Recognition of a TIGR03066 family protein by a helical minibinder

The target is a TIGR03066 family protein from Gemmataceae, possibly a single domain of it: MKRFAAVVIALAVVGIARAEEKANPTGTWKWTTEFGGKKRETTLKLKLEGDKLTGSMPGRQNTETKIENGTFKNGEVSFTVTREFQGNKVTSKYTAKITGDTMKGTIETERDGKTQKRDFEAKRATD

The starting minibinder has 72 residues: SNEEVEELKQEIKEIMSYIFMLMQMYMSARAQRAQAGGAQAEELAEEEEELEQEIMELLAELMKKLKKLAQQ

Backbone model:
């Protein structure tokens, strides 16, 4: 005598567990910004090793900006990127949720004691 | 609400201020590259590209906020 209720419960438990395990920050992520008919693509490479999230934003040949203070918890990545332009340091904090192949969140940039916040949405890429 | 409108206006002002600063740095990097050669020219070209990327992202966000303000 099979009990269909036991099968339904087992499938639901597997489905819940699979949903919680689907978020994976490791990989290459890309998003495109368009203004005035021009498009530019930003690339972000992330790697999760245990509890430590590392990564970089590649630039032109042989240049990379490494991320700092990377974390991944409850499907959410958080990290900072510091750039320097002519002696001026600009720190941006990224906070985003990962759902499958989509990373959606905000960038908060601090300069001169002021902050600016903007949205971004990245897609997982193959390389 | 009036508070939401004032916050949006303040955010727009702050984004515009930041864009202006980055554009000045971009123009400075371009001027320096015109005088540079070799490895220095390549470093300045990378700085220009990074500044342009940031400026474009902020301009896109500025347009979103301006559209939102116009709908108020």
């Amino acid at each position: 005598m099979k009990r269909f209720a036991a099968v339904v419960i087992a499938l639901a438990v597997v489905g819940i567990a699979r949903a919680e395990e689907k978020a994976n920050p490791t990989g290459t992520w890309k998003w495109t910004t368009e203004f005035g008919g021009k498009k530019r693509e930003t690339t972000l490479k992330l790697k999760l090793e245990g509890d430590k999230l590392t990564g970089s934003m590649p630039g032109r040949q042989n240049t990379e900006t490494k991320i700092e203070n990377g974390t991944f918890k409850n499907g959410e990545v958080s990290f900072t990127v510091t750039r320097e332009f002519q002696g001026n340091k600009v720190t941006s904090k990224y906070t985003a949720k990962i759902t499958g192949d989509t990373m959606k969140g905000t960038i908060e940039t601090e300069r001169d004691g002021k902050t600016q916040k903007r949205d971004f949405e990245a897609k997982r890429a193959t390389d | 609400s009036n508070e939401e409108v004032e916050e949006l206006k303040q955010e727009i002002k702050e984004i515009m201020s930041y864009i202006f600063m980055l554009m000045q740095m971009y123009m400075s990097a371009r001027a320096q590259r015109a005088q540079a050669g070799g490895a220095q020219a390549e470093e300045l070209a990378e700085e220009e590209e990074e500044l342009e990327q940031e400026i474009m992202e902020l301009l896109a966000e500025l347009m979103k906020k301006l559209k939102k303000l116009a709908q108020q």

The site consists mostly of strands. The target offers several arginines, including Arg40, Arg60, Arg111 and Arg118, and the aromatic rings of Phe35 and Phe85. The binder meets them with two helices, the second rich in glutamate. All structures and binding outcomes here come from a structure prediction model, with nothing measured by assay. Each round makes substitutions in the baseline, the best binder so far.

1. L51R is predicted to improve binding and becomes the baseline. On the second helix, Leu51 rests against target Phe85, whereas the arginine sits near the like charge of target Arg111, which hardly explains a gain. The benefit may lie elsewhere, as binder Tyr18 and Gln32 form new hydrogen bonds to target Arg111 and Gln86, respectively.

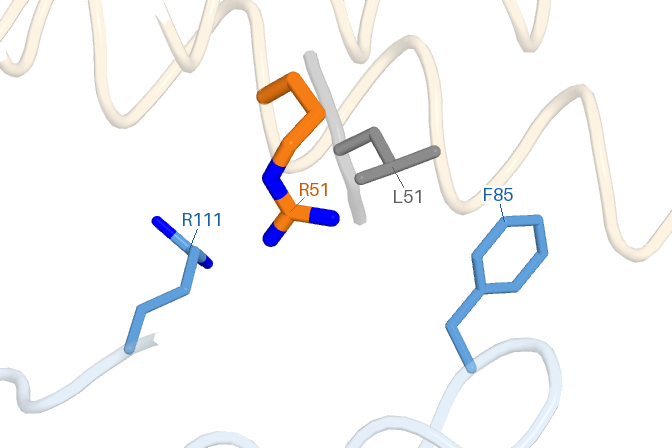
L51R beside target Phe85 and Arg111, with the old side chain gray, the new one orange and target residues blue. Here and below, any dashes link polar atoms that lie close in one sampled model; only those that persist from model to model count as bonds in the text.

2. With E43F, E54Q and L58K, the design is far less likely to bind, by the model, and the baseline stands. Binder Glu43 and Leu58 ordinarily touch target Phe85 and Arg118, and binder Glu54 pairs with target Arg111. The variant cannot be placed reliably, but removing acids and adding a lysine plausibly suits this basic surface poorly.

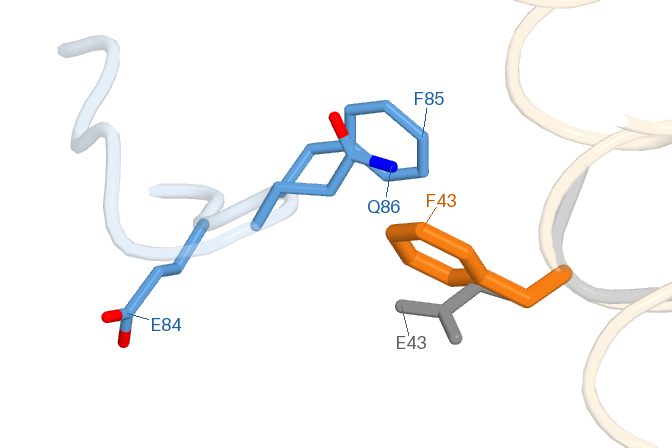
E43F overlaid on the baseline pose, with target Glu84, Phe85 and Gln86.

3. L22F, Q32V and K64I together are predicted to impair binding severely and are dropped. In the baseline, binder Leu22 grazes target Arg111, binder Gln32 hydrogen-bonds to target Gln86, and binder Lys64 forms a salt bridge with target Asp119. Valine and isoleucine cannot supply those polar links, a possible cause, although no dependable pose emerges.

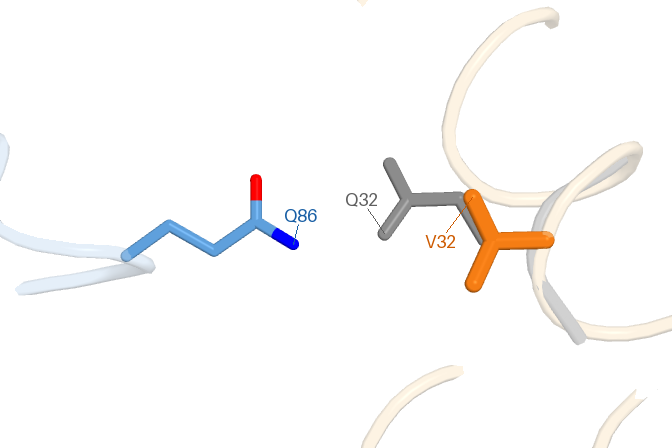
Q32V overlaid on the baseline pose, with target Gln86.

4. Y18F is predicted to boost binding and is carried forward. Without its hydroxyl, this first-helix ring trades a hydrogen bond to target Arg111 for packing against it, while staying on target Lys114 and Gln116. These long side chains may serve better as a cradle for a nonpolar ring than as hydrogen-bond partners.

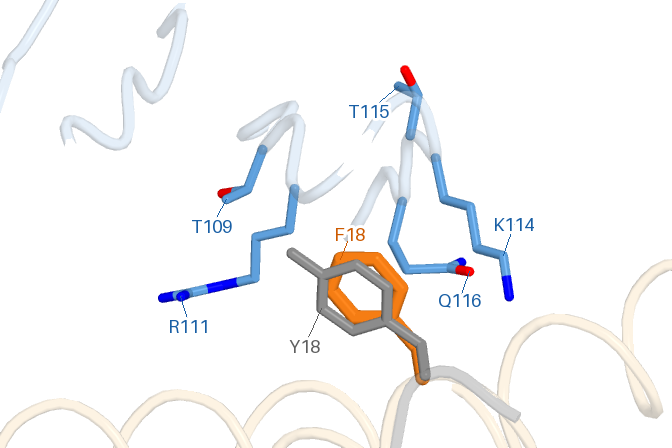
Y18F among target Thr109, Arg111, Lys114, Thr115 and Gln116.

5. L22F, S28Q and M56F make the design much more likely to bind, by the model, and all enter the baseline. Binder position 22 moves from target Arg111 to Val90, while position 28 has no lasting contact before or after. On the second helix, Phe56 keeps the methionine's contacts with target Thr33, Lys38 and Arg40, and exchanges Glu34 and Lys39 for Phe35. Added aromatic packing is a reasonable explanation, though no one substitution can claim it.

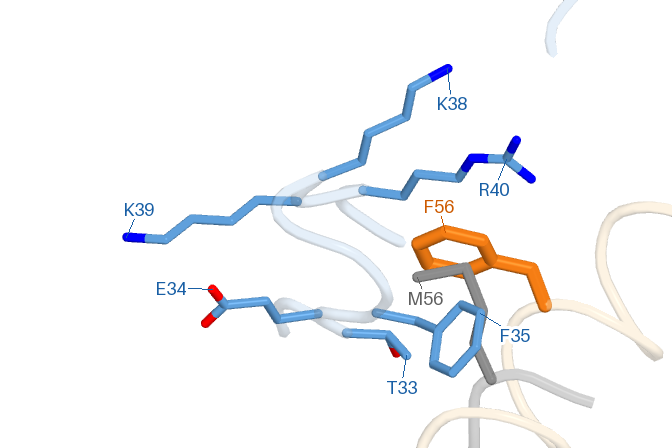
M56F against target Thr33, Glu34, Phe35, Lys38, Lys39 and Arg40.

6. M25F is predicted to diminish binding sharply, so methionine stays. Both side chains reach target Asn88 from the first helix, and the ring also touches target Arg111. The contacts do not account for the loss.

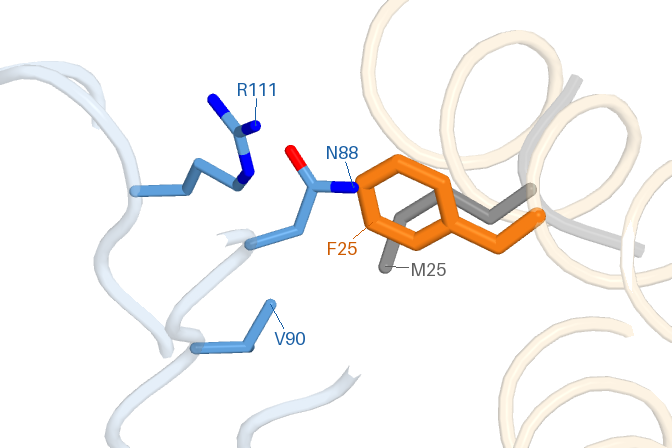
M25F near target Asn88, Val90 and Arg111.

7. E47R leaves the design far less likely to bind, by the model, and is discarded. Binder Glu47 forms a salt bridge with target Arg83 and leans on target Phe85. Reversing its charge probably turns attraction into repulsion, though the variant's placement is too uncertain to show this.

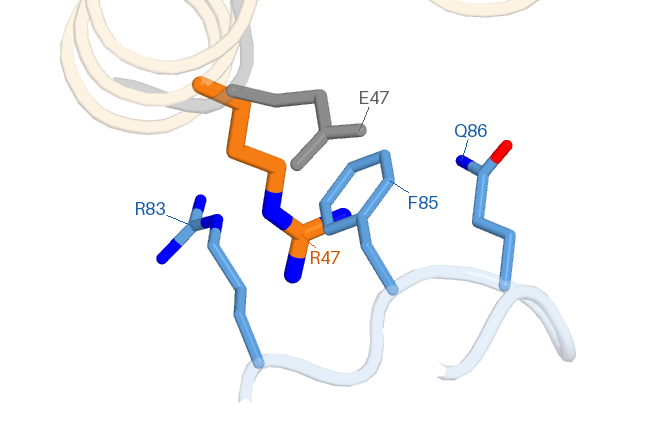
E47R overlaid on the baseline pose, with target Arg83, Phe85 and Gln86.

8. Combining Q24S, M25F and E43D is predicted to impair binding greatly, and the baseline holds. Binder position 24 has no stable partner in either form, Phe25 adds target Phe85 to its contact with Asn88, and the shorter binder Asp43 lets go of that same ring. Given round 6, M25F is a likely contributor.

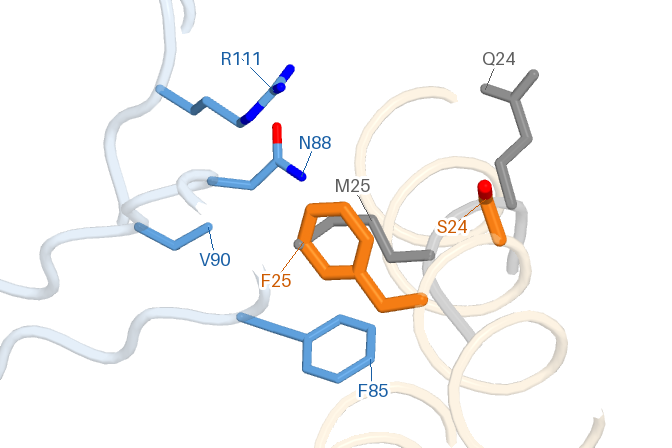
M25F and Q24S, with target Phe85, Asn88, Val90 and Arg111.

9. By the model, a design bearing E52A, F56Y and E57Q is much less likely to bind, and it is set aside. Binder Glu52 and Glu57 lose the charges that pair with target Arg40 and Arg118, and the ring lying against target Phe35 acquires a hydroxyl. Either kind of change could be costly, and there is no trustworthy pose to distinguish them.

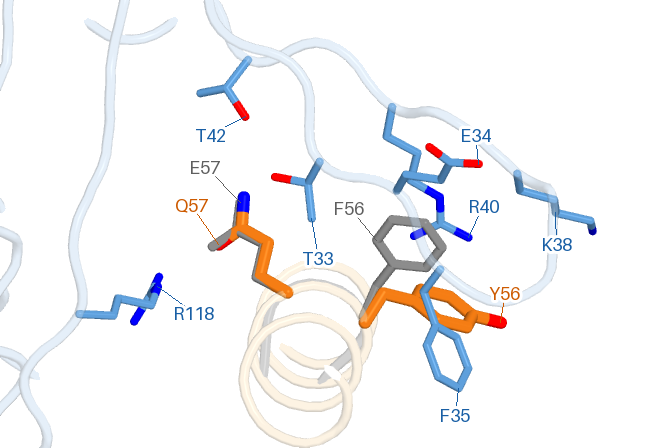
F56Y and E57Q overlaid on the baseline pose, with target Thr33, Phe35, Arg40 and Arg118.

10. E14V, F18I and L58W are predicted to diminish binding steeply and are not kept. Binder Val14 and Trp58 broaden their contacts around target Gln116, but binder Ile18 retains only target Thr109, losing Lys114, Thr115 and Gln116. The binder shifts, and its Glu52 parts from target Arg40. The new packing apparently fails to repay these losses.

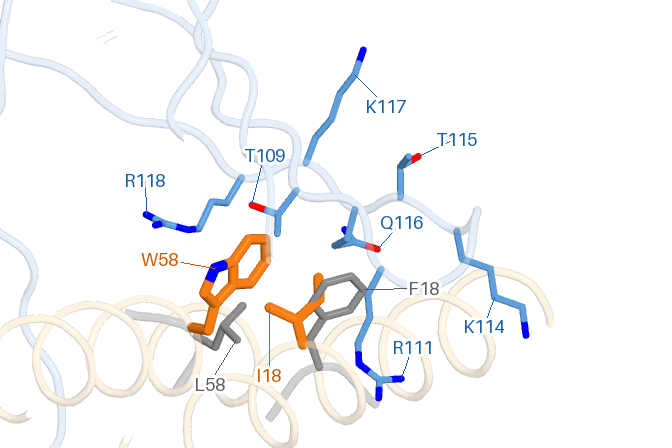
F18I and L58W, with target Thr109, Lys114, Gln116 and Arg118.

11. E43D alone leaves predicted binding essentially unchanged, and the baseline remains. Binder Glu43 lies against target Phe85, whereas aspartate only brushes target Arg83 and Phe85. That packing seems dispensable, which strengthens the suspicion of M25F in round 8.

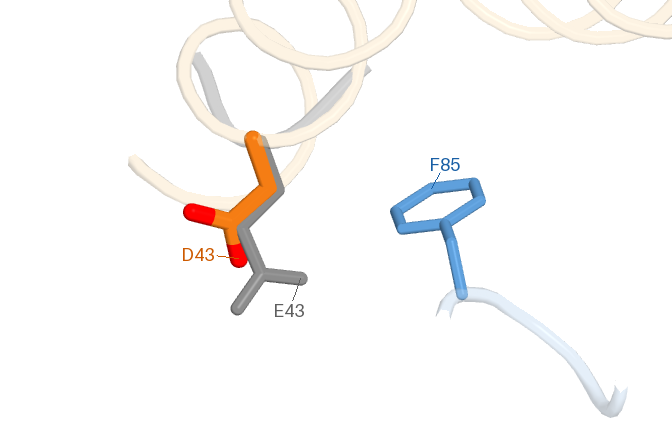
E43D beside target Phe85.

12. The reversion F18Y is predicted to impair binding heavily, so phenylalanine is retained. Tyrosine hydrogen-bonds to the backbone of target Lys114 but leaves target Thr109, and the binder moves, separating its Met25 from target Asn88. As in round 4, the hydroxyl appears to gain a bond at the expense of a better seat for the ring.

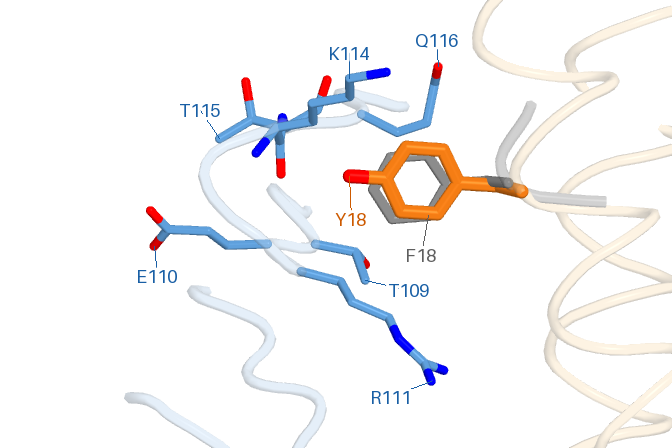
F18Y among target Thr109, Arg111, Lys114, Thr115 and Gln116.

13. M25F, R51I and L59K are together predicted to boost binding, giving a new baseline. Binder Phe25 reaches target Phe85 and Gln86 as well as Asn88. Binder Ile51 also settles on target Phe85, ending a like-charge approach to target Arg83, and binder Lys59 preserves the leucine's contact with target Phe35. Since M25F alone fares badly, its context seems to matter. Perhaps isoleucine lets a nonpolar cluster form around target Phe85, but the individual contributions are not separated.

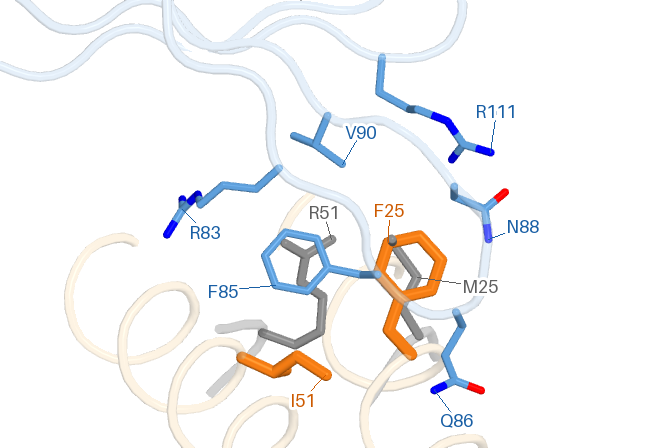
M25F and R51I, with target Arg83, Phe85, Gln86 and Asn88.

14. With E46D, the design is about as likely to bind as before, by the model, and glutamate stays. Either acid touches target Arg60 and hydrogen-bonds to the backbone of target Gln61, in a loop. Aspartate adds a bond to that glutamine, perhaps offset by the loss of one between binder Ser17 and target Lys114.

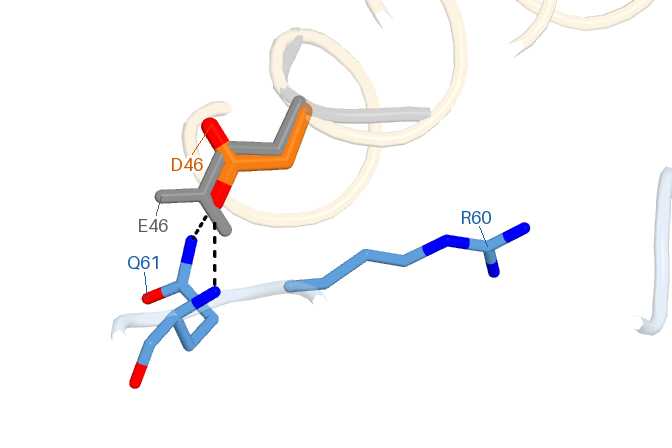
E46D beside target Arg60 and Gln61.

15. I15T is predicted to make little difference to binding and is not adopted. Binder Ile15 skims target Gln116, while threonine hydrogen-bonds to it, and binder Ser17 again loses target Lys114. One polar contact may simply replace another.

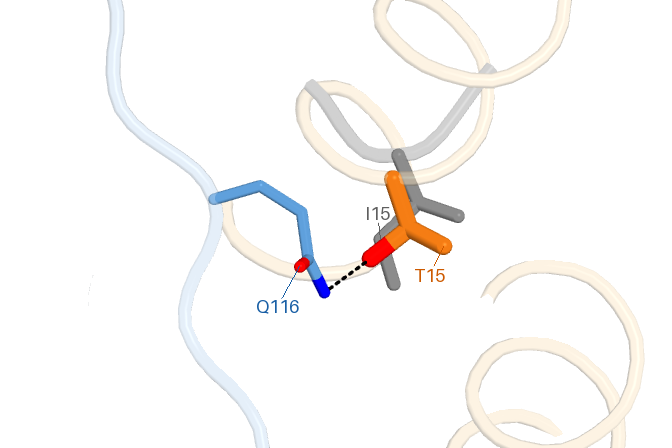
I15T beside target Gln116.

16. E43R, L44A and E61N leave predicted binding level, so the baseline persists. Binder positions 43 and 44 withdraw from target Gln61 and Gln86. Binder Asn61 stays against target Arg118 and adds hydrogen bonds to target Gln116 and the Lys117 backbone. Gains along this strand may balance losses at the loops.

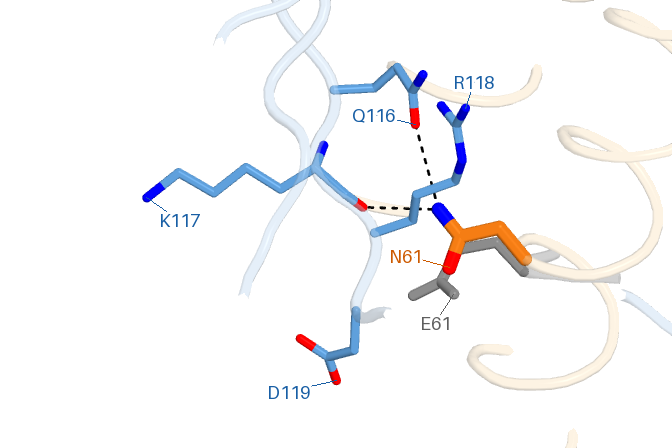
E61N with target Gln116, Lys117, Arg118 and Asp119.

17. E42D, E47T and E49D are predicted to diminish binding and are rejected. Binder position 42 remains at the fringe of target Gln61, and position 49 moves from target Arg40 to Arg60. Binder Glu47 contacts target Arg60 and Phe85 and hydrogen-bonds to target Gln86, whereas threonine scarcely reaches the latter two. That loss is the likeliest cause, though it is not isolated.

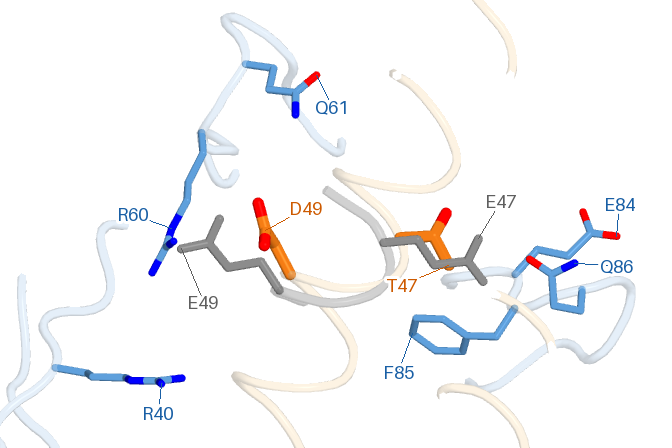
E47T and E49D, with target Arg40, Arg60, Phe85 and Gln86.

The best design overall comes from round 13: SNEEVEELKQEIKEIMSFIFMFMQFYMQARAQRAQAGGAQAEELAEEEEEIEQEIFELKAELMKKLKKLAQQ

It carries Y18F, L22F, M25F, S28Q, L51I, M56F and L59K. By the model, it is far more likely to bind than the starting design, and its interface is predicted with confidence.

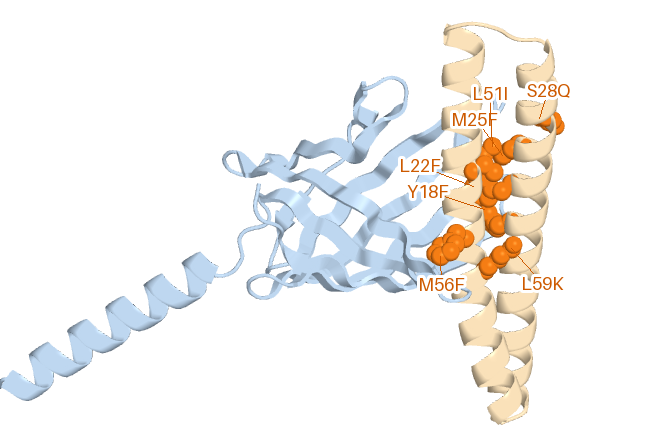
The final complex, with the target pale blue, the binder pale orange and side chains that differ from the start as orange spheres.

Against this target, the predictions favor nonpolar anchors surrounded by acids. The clearest preference is for phenylalanine over tyrosine at binder position 18, facing target Thr109, Arg111 and Lys114 to Gln116. Binder Phe22, Phe25 and Ile51 gather around target Phe85, and binder Phe56 lies across target Thr33, Phe35 and Arg40, although support for these comes from combined substitutions. Glutamate is favored at binder position 47 and probably at 54 and 57, where it pairs with target Arg83 or Arg118. Binder positions 15, 43 and 46 tolerate the modest changes tried. The predictions argue against a positive charge at 47, stripping the acids that form salt bridges with the target, and introducing Phe25 while Arg51 and Leu59 remain.